Client: The target is a polymerase nucleotidyl transferase domain-containing protein from Cyanobacteriota.

Target sequence: MMKNINEIRQVLSLQKQSLCENYQITEIGIFGSYARGEETEASDIDILVDYETAPTFIMLVELRDYLSQLFGLKVDIVTKNGLKPRIRDRVLSEAIYI

Starting antibody Fv: VH: QITLKESGPTLVKPTQTLTLTCTFSGFSLSSDNEAVSWIRQPPGKALEWLASILYNDRKRNNPSLKSRLTVTKDTSKNQVVLTMTNMDPVDTATYYCARMLTVSKDDPDSGIWGQGTLVTVSS VL: DIQMTQSPSSLSTSVGDRVTITCRASQDISSYLAWYQQKPGKAPKLLIYAADTLHSGVASRFSGSGSGTDFTFTISSLQPEDVATYFCQQIYSKSSTFGQGTKLEIK

Predicted complex (target, then binder):
Amino acid sequence: MMKNINEIRQVLSLQKQSLCENYQITEIGIFGSYARGEETEASDIDILVDYETAPTFIMLVELRDYLSQLFGLKVDIVTKNGLKPRIRDRVLSEAIYI
Amino acid sequence: QITLKESGPTLVKPTQTLTLTCTFSGFSLSSDNEAVSWIRQPPGKALEWLASILYNDRKRNNPSLKSRLTVTKDTSKNQVVLTMTNMDPVDTATYYCARMLTVSKDDPDSGIWGQGTLVTVSS
Amino acid sequence: DIQMTQSPSSLSTSVGDRVTITCRASQDISSYLAWYQQKPGKAPKLLIYAADTLHSGVASRFSGSGSGTDFTFTISSLQPEDVATYFCQQIYSKSSTFGQGTKLEIK
């Protein structure tokens, strides 16, 4: 089932407080093809997160799997500090924060 | 300064239950985003992840061993305990506990392991 | 289970040489890969995480690259203290797995 950016934003908004508390993150945004309106049926949902205290990789894996199940689509999680330099400015400028 | 140390029996007979304790210092499992893992390495073989326990008491067991493994923590003592039932000679290995990797670039102690303890399973 | 296939299993080369070790994942693991160094009788030491990010305090001669299924670990100029076994680890799934290791020796 394909979701559009507005459906993804609604679901994330409803869950934002719970996600931030359970996964120790302070910020959630959408970037990539869904943020640009260029998504296809094969597109992943790209989620940008930030934190005050760095999460373990296990916590990011749990978040990714939870959101993938919730949306029924593949989700990728990237942290602001984990953005590769080549794409950092583009991602930060296009991100749609929840 | 983060350290972890494994303790417990070094010789166990087949069918017995192994109990290992990881005692650590320099961090607390009551702190957000902290986690400890157990990993083993049979002599001359690859590392095998066994179990992890997080600060919020979430637990993960290797599914190939899940019925044999129990992991618990005692935050007040800075300890994590691994219990593994029905030991067999193939379970002979060095057992390590480790502080889990975080995404922080500035933490030189991320992913620090204990020295390990050899557990031999023999009649 | 995500299988990690590491090659070569052993390698013998000279001080100053460039060393390359590869890991291949049985499925796409994005960049969720770490590289470890294990010296005889010691616990593994983290060198690289997120496929290409050098861990704090690790010498710059070590590097990693790749994403998806194919990953490469490089020592740009081998030093005597680099004699060790090297492992990759996928941290993509809840059931983390390791490569079988590469034993590195000096001729």

Consultant: All structures and binding effects here are computed predictions, not measurements.

Client: Numbering each chain sequentially, VL Y32 in CDR-L1 rests against target F57 and V61. What does Y32N do?

Consultant: It scores level with the start, which remains the baseline. Asparagine makes no lasting contact, so the tyrosine ring seems to add little at this target helix.

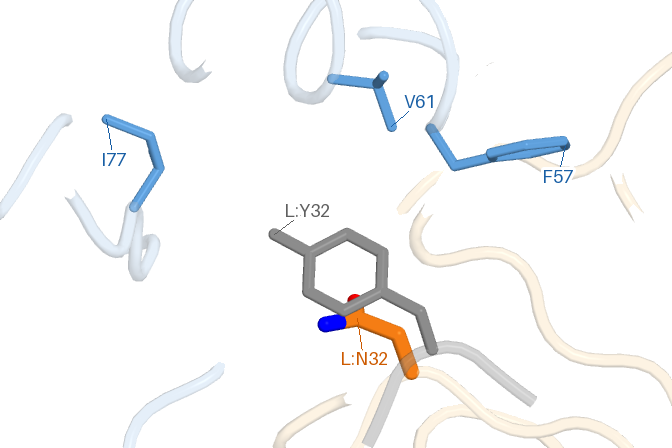
VL Y32N, with the old side chain gray, the new one orange, and target F57, V61 and I77 blue. Dashes in these pictures mark polar contacts in a single prediction; the text goes by what most predictions agree on, which may be fewer bonds.

Client: VH R60 in CDR-H2 forms a salt bridge with target E62, while VL S93 in CDR-L3 grazes target V61. What about VH R60D with VL S93Q?

Consultant: Computed binding is essentially unchanged, and neither is kept. The aspartate puts a negative charge near E62, the glutamine finds no steady partner, and VL K94 now meets target I58. The salt bridge may be dispensable, though the other changes could mask its loss.

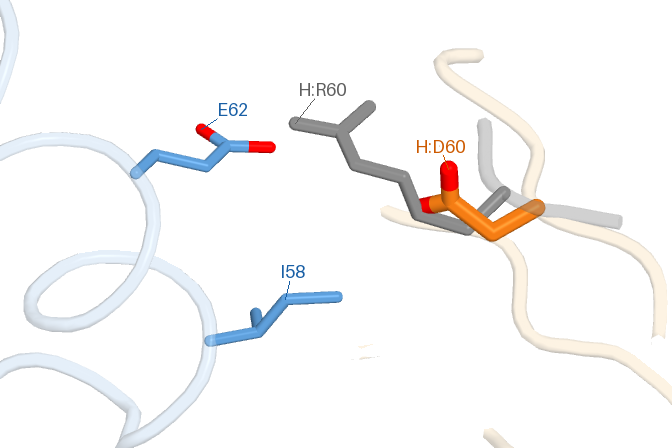
VH R60D beside target I58 and E62.

Client: VH L54 in CDR-H2 lies against target I58 and M59. How does L54M fare?

Consultant: About the same, so leucine stays. Methionine keeps the I58 contact without M59, suggesting that either hydrophobic side chain serves here.

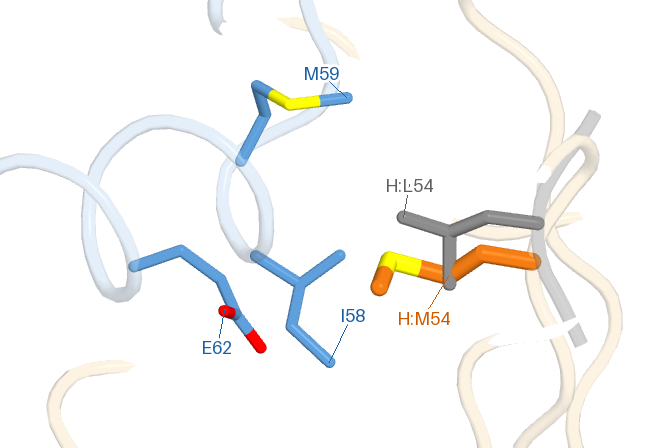
VH L54M with target I58, M59 and E62.

Client: What about VH N33Y with VL Y92Q? The CDR-H1 asparagine hydrogen-bonds to the backbone of target T53 and A54 and touches P55. The CDR-L3 tyrosine leans on target R64 and hydrogen-bonds to it through its own backbone.

Consultant: This design scores below the baseline and is dropped. Its placement on the target is too uncertain to describe contacts. A bulky ring may not fit the asparagine's site, or R64 may lose a useful aromatic neighbor, but the effects cannot be separated.

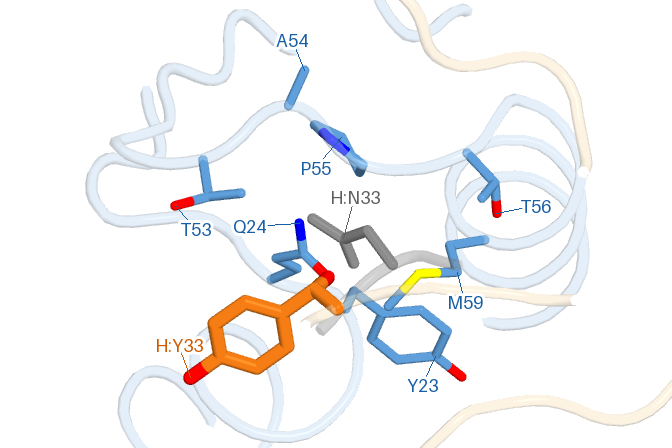
VH N33Y near target Q24, T53, A54 and P55.

Client: VL I91 in CDR-L3 touches target F57. What happens with I91P?

Consultant: Computed binding goes down sharply, and isoleucine stays. No reliable bound arrangement emerges. Proline restricts the backbone and removes its amide hydrogen, so it may distort the loop that meets F57.

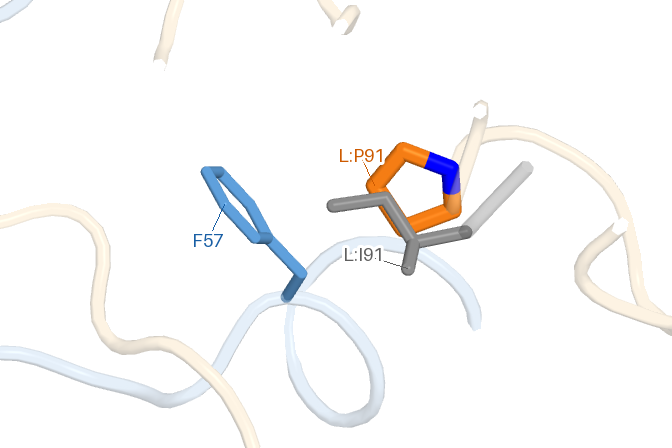
VL I91P beside target F57.

Client: And VH D32P in CDR-H1, where the aspartate rests against target Q24?

Consultant: That design scores above the baseline and takes its place. Proline only brushes target Q24 and T53, so contacts do not explain the gain. It might hold this loop in a suitable shape.

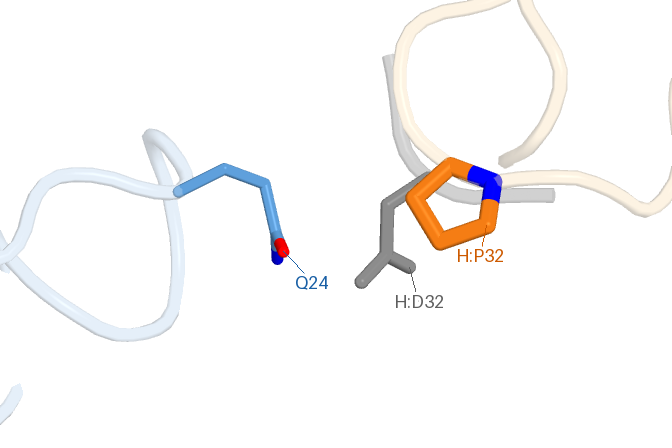
VH D32P beside target Q24.

Client: VH V103 in CDR-H3 nestles among target Y51, A54, P55 and F57, with a main-chain hydrogen bond to P55. What does V103P do?

Consultant: Computed binding goes down, so valine stays. Proline touches only F57, the bond to P55 disappears, and VH K105 loses its bond to target N81. This position probably needs both valine's fit and a backbone able to donate a hydrogen bond.

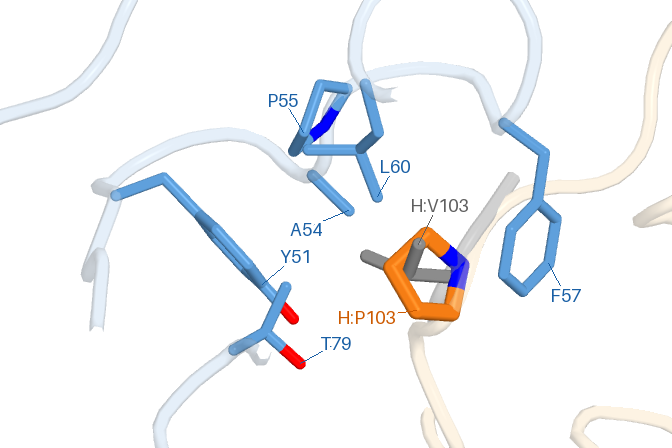
VH V103P among target Y51, A54, P55 and F57.

Client: VL D28 in CDR-L1 makes a salt bridge with target K74. VL K94 in CDR-L3 makes one with target D65 and touches E62. How do D28W and K94D fare together?

Consultant: They score below the baseline and are set aside. Tryptophan lies against target D76, while the new aspartate sits near the like charge of D65. Lost salt bridges and added repulsion are plausible causes, though neither replacement can be blamed alone.

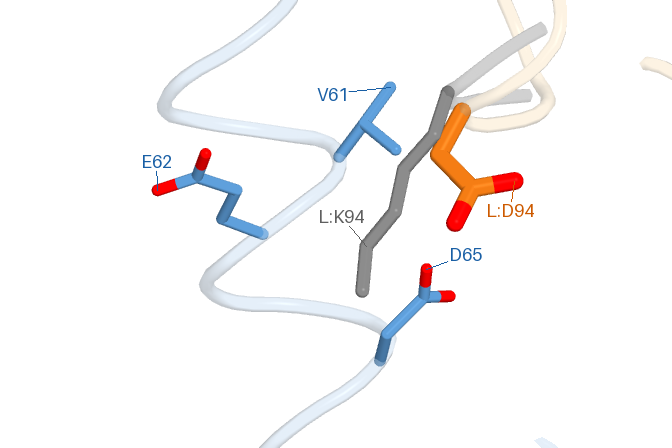
VL K94D with target V61, E62 and D65.

Client: What about VH R58N with VL Y92F? The CDR-H2 arginine pairs with target E62, and the tyrosine lies along target R64.

Consultant: There is no clear change, and the baseline stands. Asparagine hardly reaches E62, while phenylalanine preserves the packing and backbone hydrogen bond with R64. Neither this salt bridge nor the tyrosine hydroxyl appears essential.

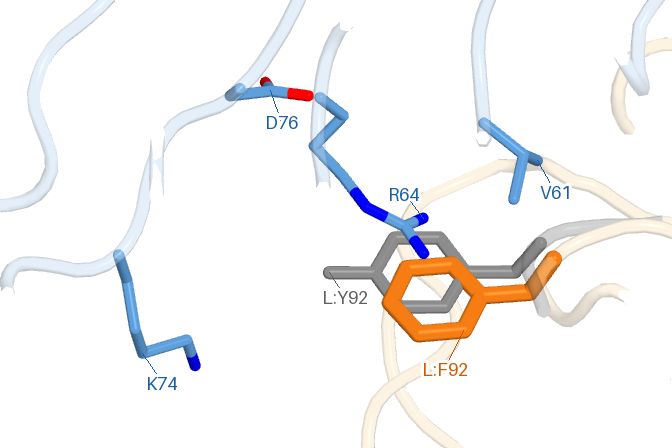
VL Y92F with target V61, R64, K74 and D76.

Client: In the baseline, VH N33 bonds to the backbone of target T53 and A54 and touches Q24, P55 and M59. What does N33G do?

Consultant: The design scores below the baseline, so asparagine is retained. Glycine's backbone hydrogen-bonds to target Q24 and T56. VL Y32 gains contact with target V61, but VH T102 loses target P55 and VL K94 loses its packing against target D65. Asparagine's compact polar side chain likely seats the binder against this target loop in a way glycine cannot.

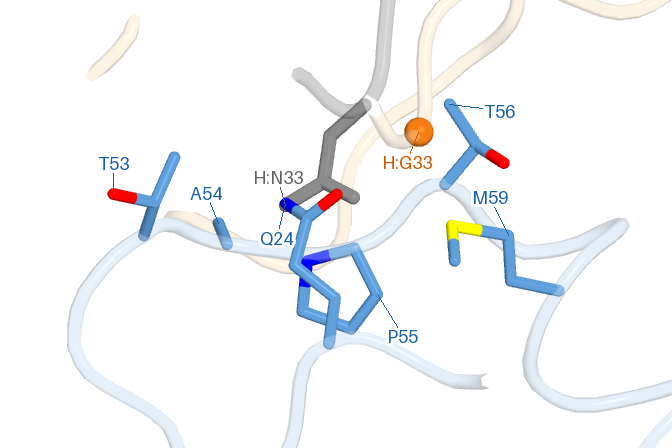
VH N33G near target Q24, T53, A54 and T56.

Client: VL Y32 currently touches target F57 and hydrogen-bonds to the backbone of target I77. What about Y32W?

Consultant: Computed binding goes up, and this replacement joins VH D32P in the baseline. Tryptophan gives up the hydrogen bond but spreads across target F57, L60 and V61. Since asparagine and tyrosine score alike, the benefit probably comes from the larger ring system covering hydrophobic surface that neither covers well.

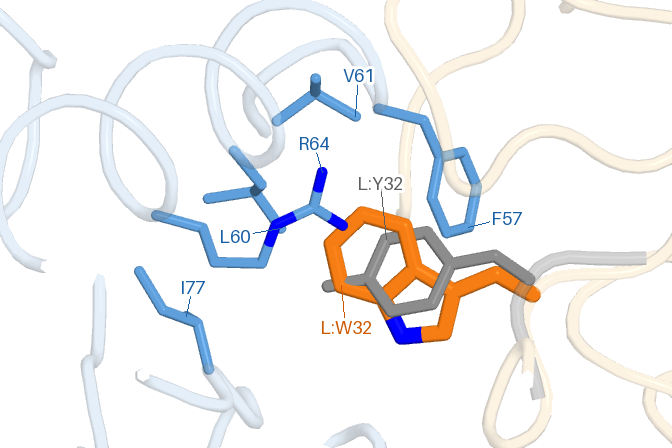
VL Y32W with target F57, L60, V61 and I77.

Client: VH L101 in CDR-H3 sits against target F57 and shares a main-chain hydrogen bond with it. What if L101Y is combined with VL Y92E, replacing the tyrosine alongside target R64?

Consultant: The pair scores far below the baseline and is discarded. Both positions keep their contacts, and glutamate even adds a salt bridge to R64. Elsewhere, VH L54 and T102 gain packing, but hydrogen bonds from VH K105 to target N81 and VL A50 to target K84 vanish. These contacts do not readily explain so large a drop. Crowding near F57 or the cost of partly burying a charge could contribute.

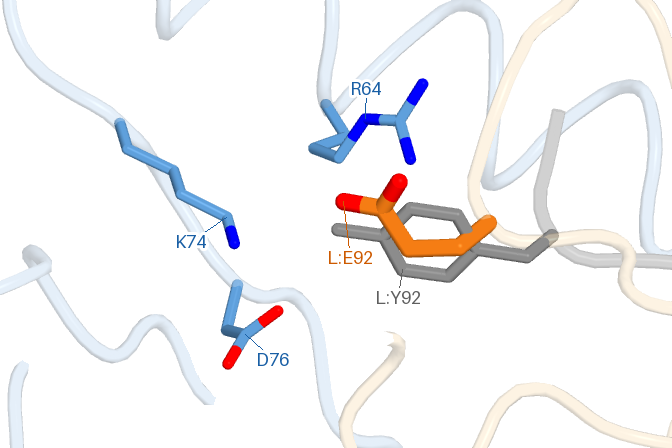
VL Y92E with target R64, K74 and D76.

Client: VH K105 in CDR-H3 hydrogen-bonds to the backbone of target N81. How does K105N compare?

Consultant: Computed binding holds steady, and lysine stays. Asparagine has no persistent contact, while VL W32 picks up target I77. The N81 bond looks optional, so its loss alone is unlikely to explain the earlier declines.

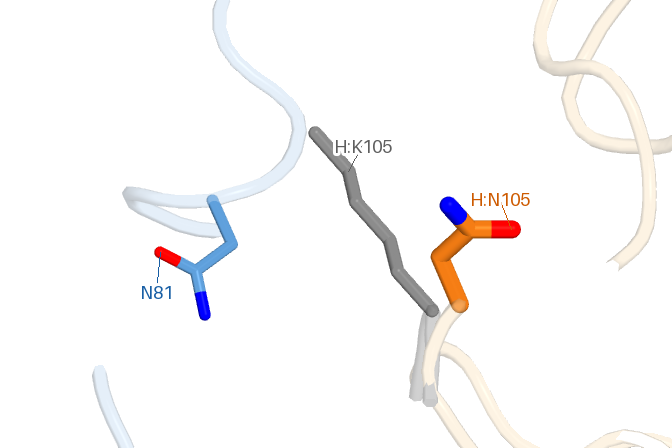
VH K105N beside target N81.

Client: What about VH L101I, at the leucine that touches target F57 and bonds to its backbone?

Consultant: It scores above the baseline and is carried forward. Isoleucine keeps both interactions, and the backbone of VH N33 gains a hydrogen bond to target T56. The local contacts offer no explanation, but branching closer to the backbone may steady CDR-H3 or improve its fit.

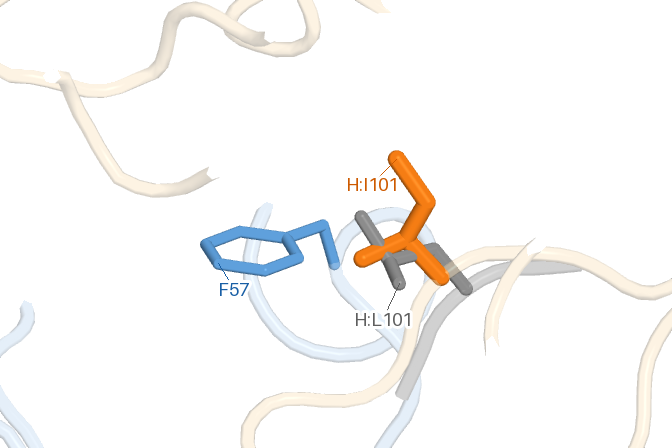
VH L101I beside target F57.

Client: VH E34 in CDR-H1 has no stable target contact, and VL I91 rests on target F57. What do VH E34V and VL I91L do together?

Consultant: Computed binding goes up, and both enter the baseline. Valine also lacks a steady partner, and leucine still meets F57. Around them, VH N33 trades its bond to target T56 for packing against T53, VH Y55 hydrogen-bonds to target Q24, and VL W32 reaches target I77. The interface may be settling into a better fit, but neither replacement can take the credit alone.

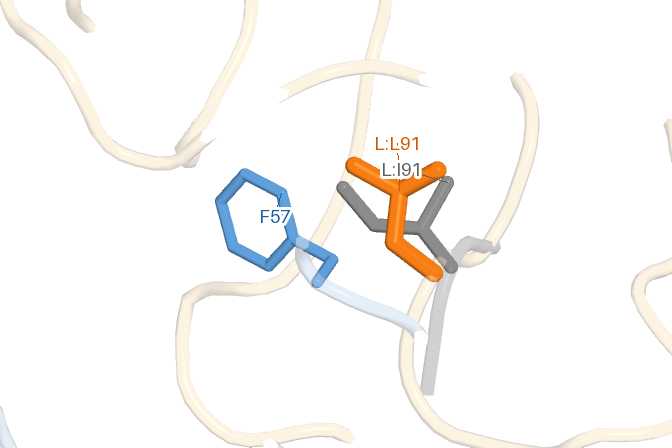
VL I91L beside target F57.

Client: VL W32 now covers target F57, L60, V61 and I77. What happens on reverting it with W32Y?

Consultant: The reversion scores below the baseline, so tryptophan stays. Tyrosine keeps F57 and V61 and bonds to the I77 backbone, but loses L60. VH R58 also gains a bond to the backbone of target N22. Broad hydrophobic coverage again seems worth more here than added hydrogen bonds.

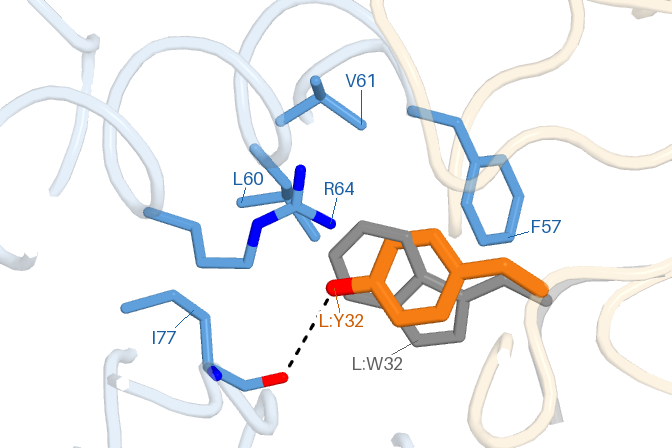
VL W32Y with target F57, L60, V61 and I77.

Client: Which design ranks highest overall?

Consultant: The one carrying VH D32P, E34V and L101I with VL Y32W and I91L. It scores far above the start, and its interface is predicted with confidence.

Its sequence: VH: QITLKESGPTLVKPTQTLTLTCTFSGFSLSSPNVAVSWIRQPPGKALEWLASILYNDRKRNNPSLKSRLTVTKDTSKNQVVLTMTNMDPVDTATYYCARMITVSKDDPDSGIWGQGTLVTVSS VL: DIQMTQSPSSLSTSVGDRVTITCRASQDISSWLAWYQQKPGKAPKLLIYAADTLHSGVASRFSGSGSGTDFTFTISSLQPEDVATYFCQQLYSKSSTFGQGTKLEIK

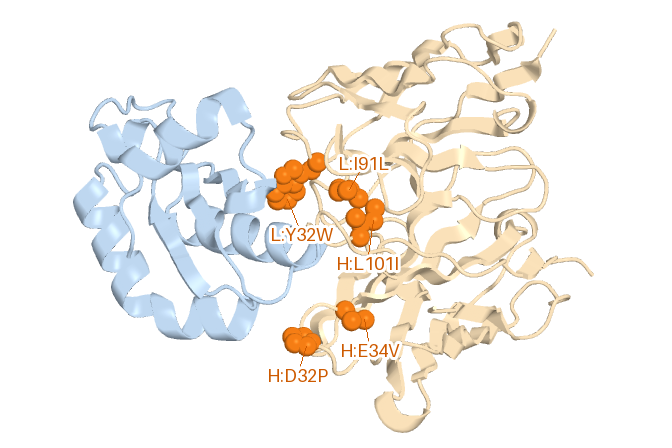
The whole complex, with the target pale blue, the binder pale orange and side chains that differ from the start as orange spheres.

Client: What does this target want from a binder?

Consultant: The predictions favor a close hydrophobic fit around target F57 and its helix. That means a broad tryptophan at VL 32, isoleucine at VH 101 and an aliphatic side chain at VL 91, where leucine is supported only together with VH V34. VL Y49 also borders F57, while VH L54 and M100 cover target I58.

Along the target loop from T53 to T56, they favor valine with its backbone hydrogen bond at VH 103, asparagine at VH 33 and proline at VH 32. An aromatic ring at VL 92 is the cautious choice beside target R64, although that evidence comes only from paired replacements.

The individual salt bridges to target E62 and the bond to N81 appear to matter less. The predictions argue against proline at VL 91 or VH 103, glycine at VH 33, giving up the salt bridges of VL D28 and K94 together, and pairing VH N33Y with VL Y92Q or VH L101Y with VL Y92E.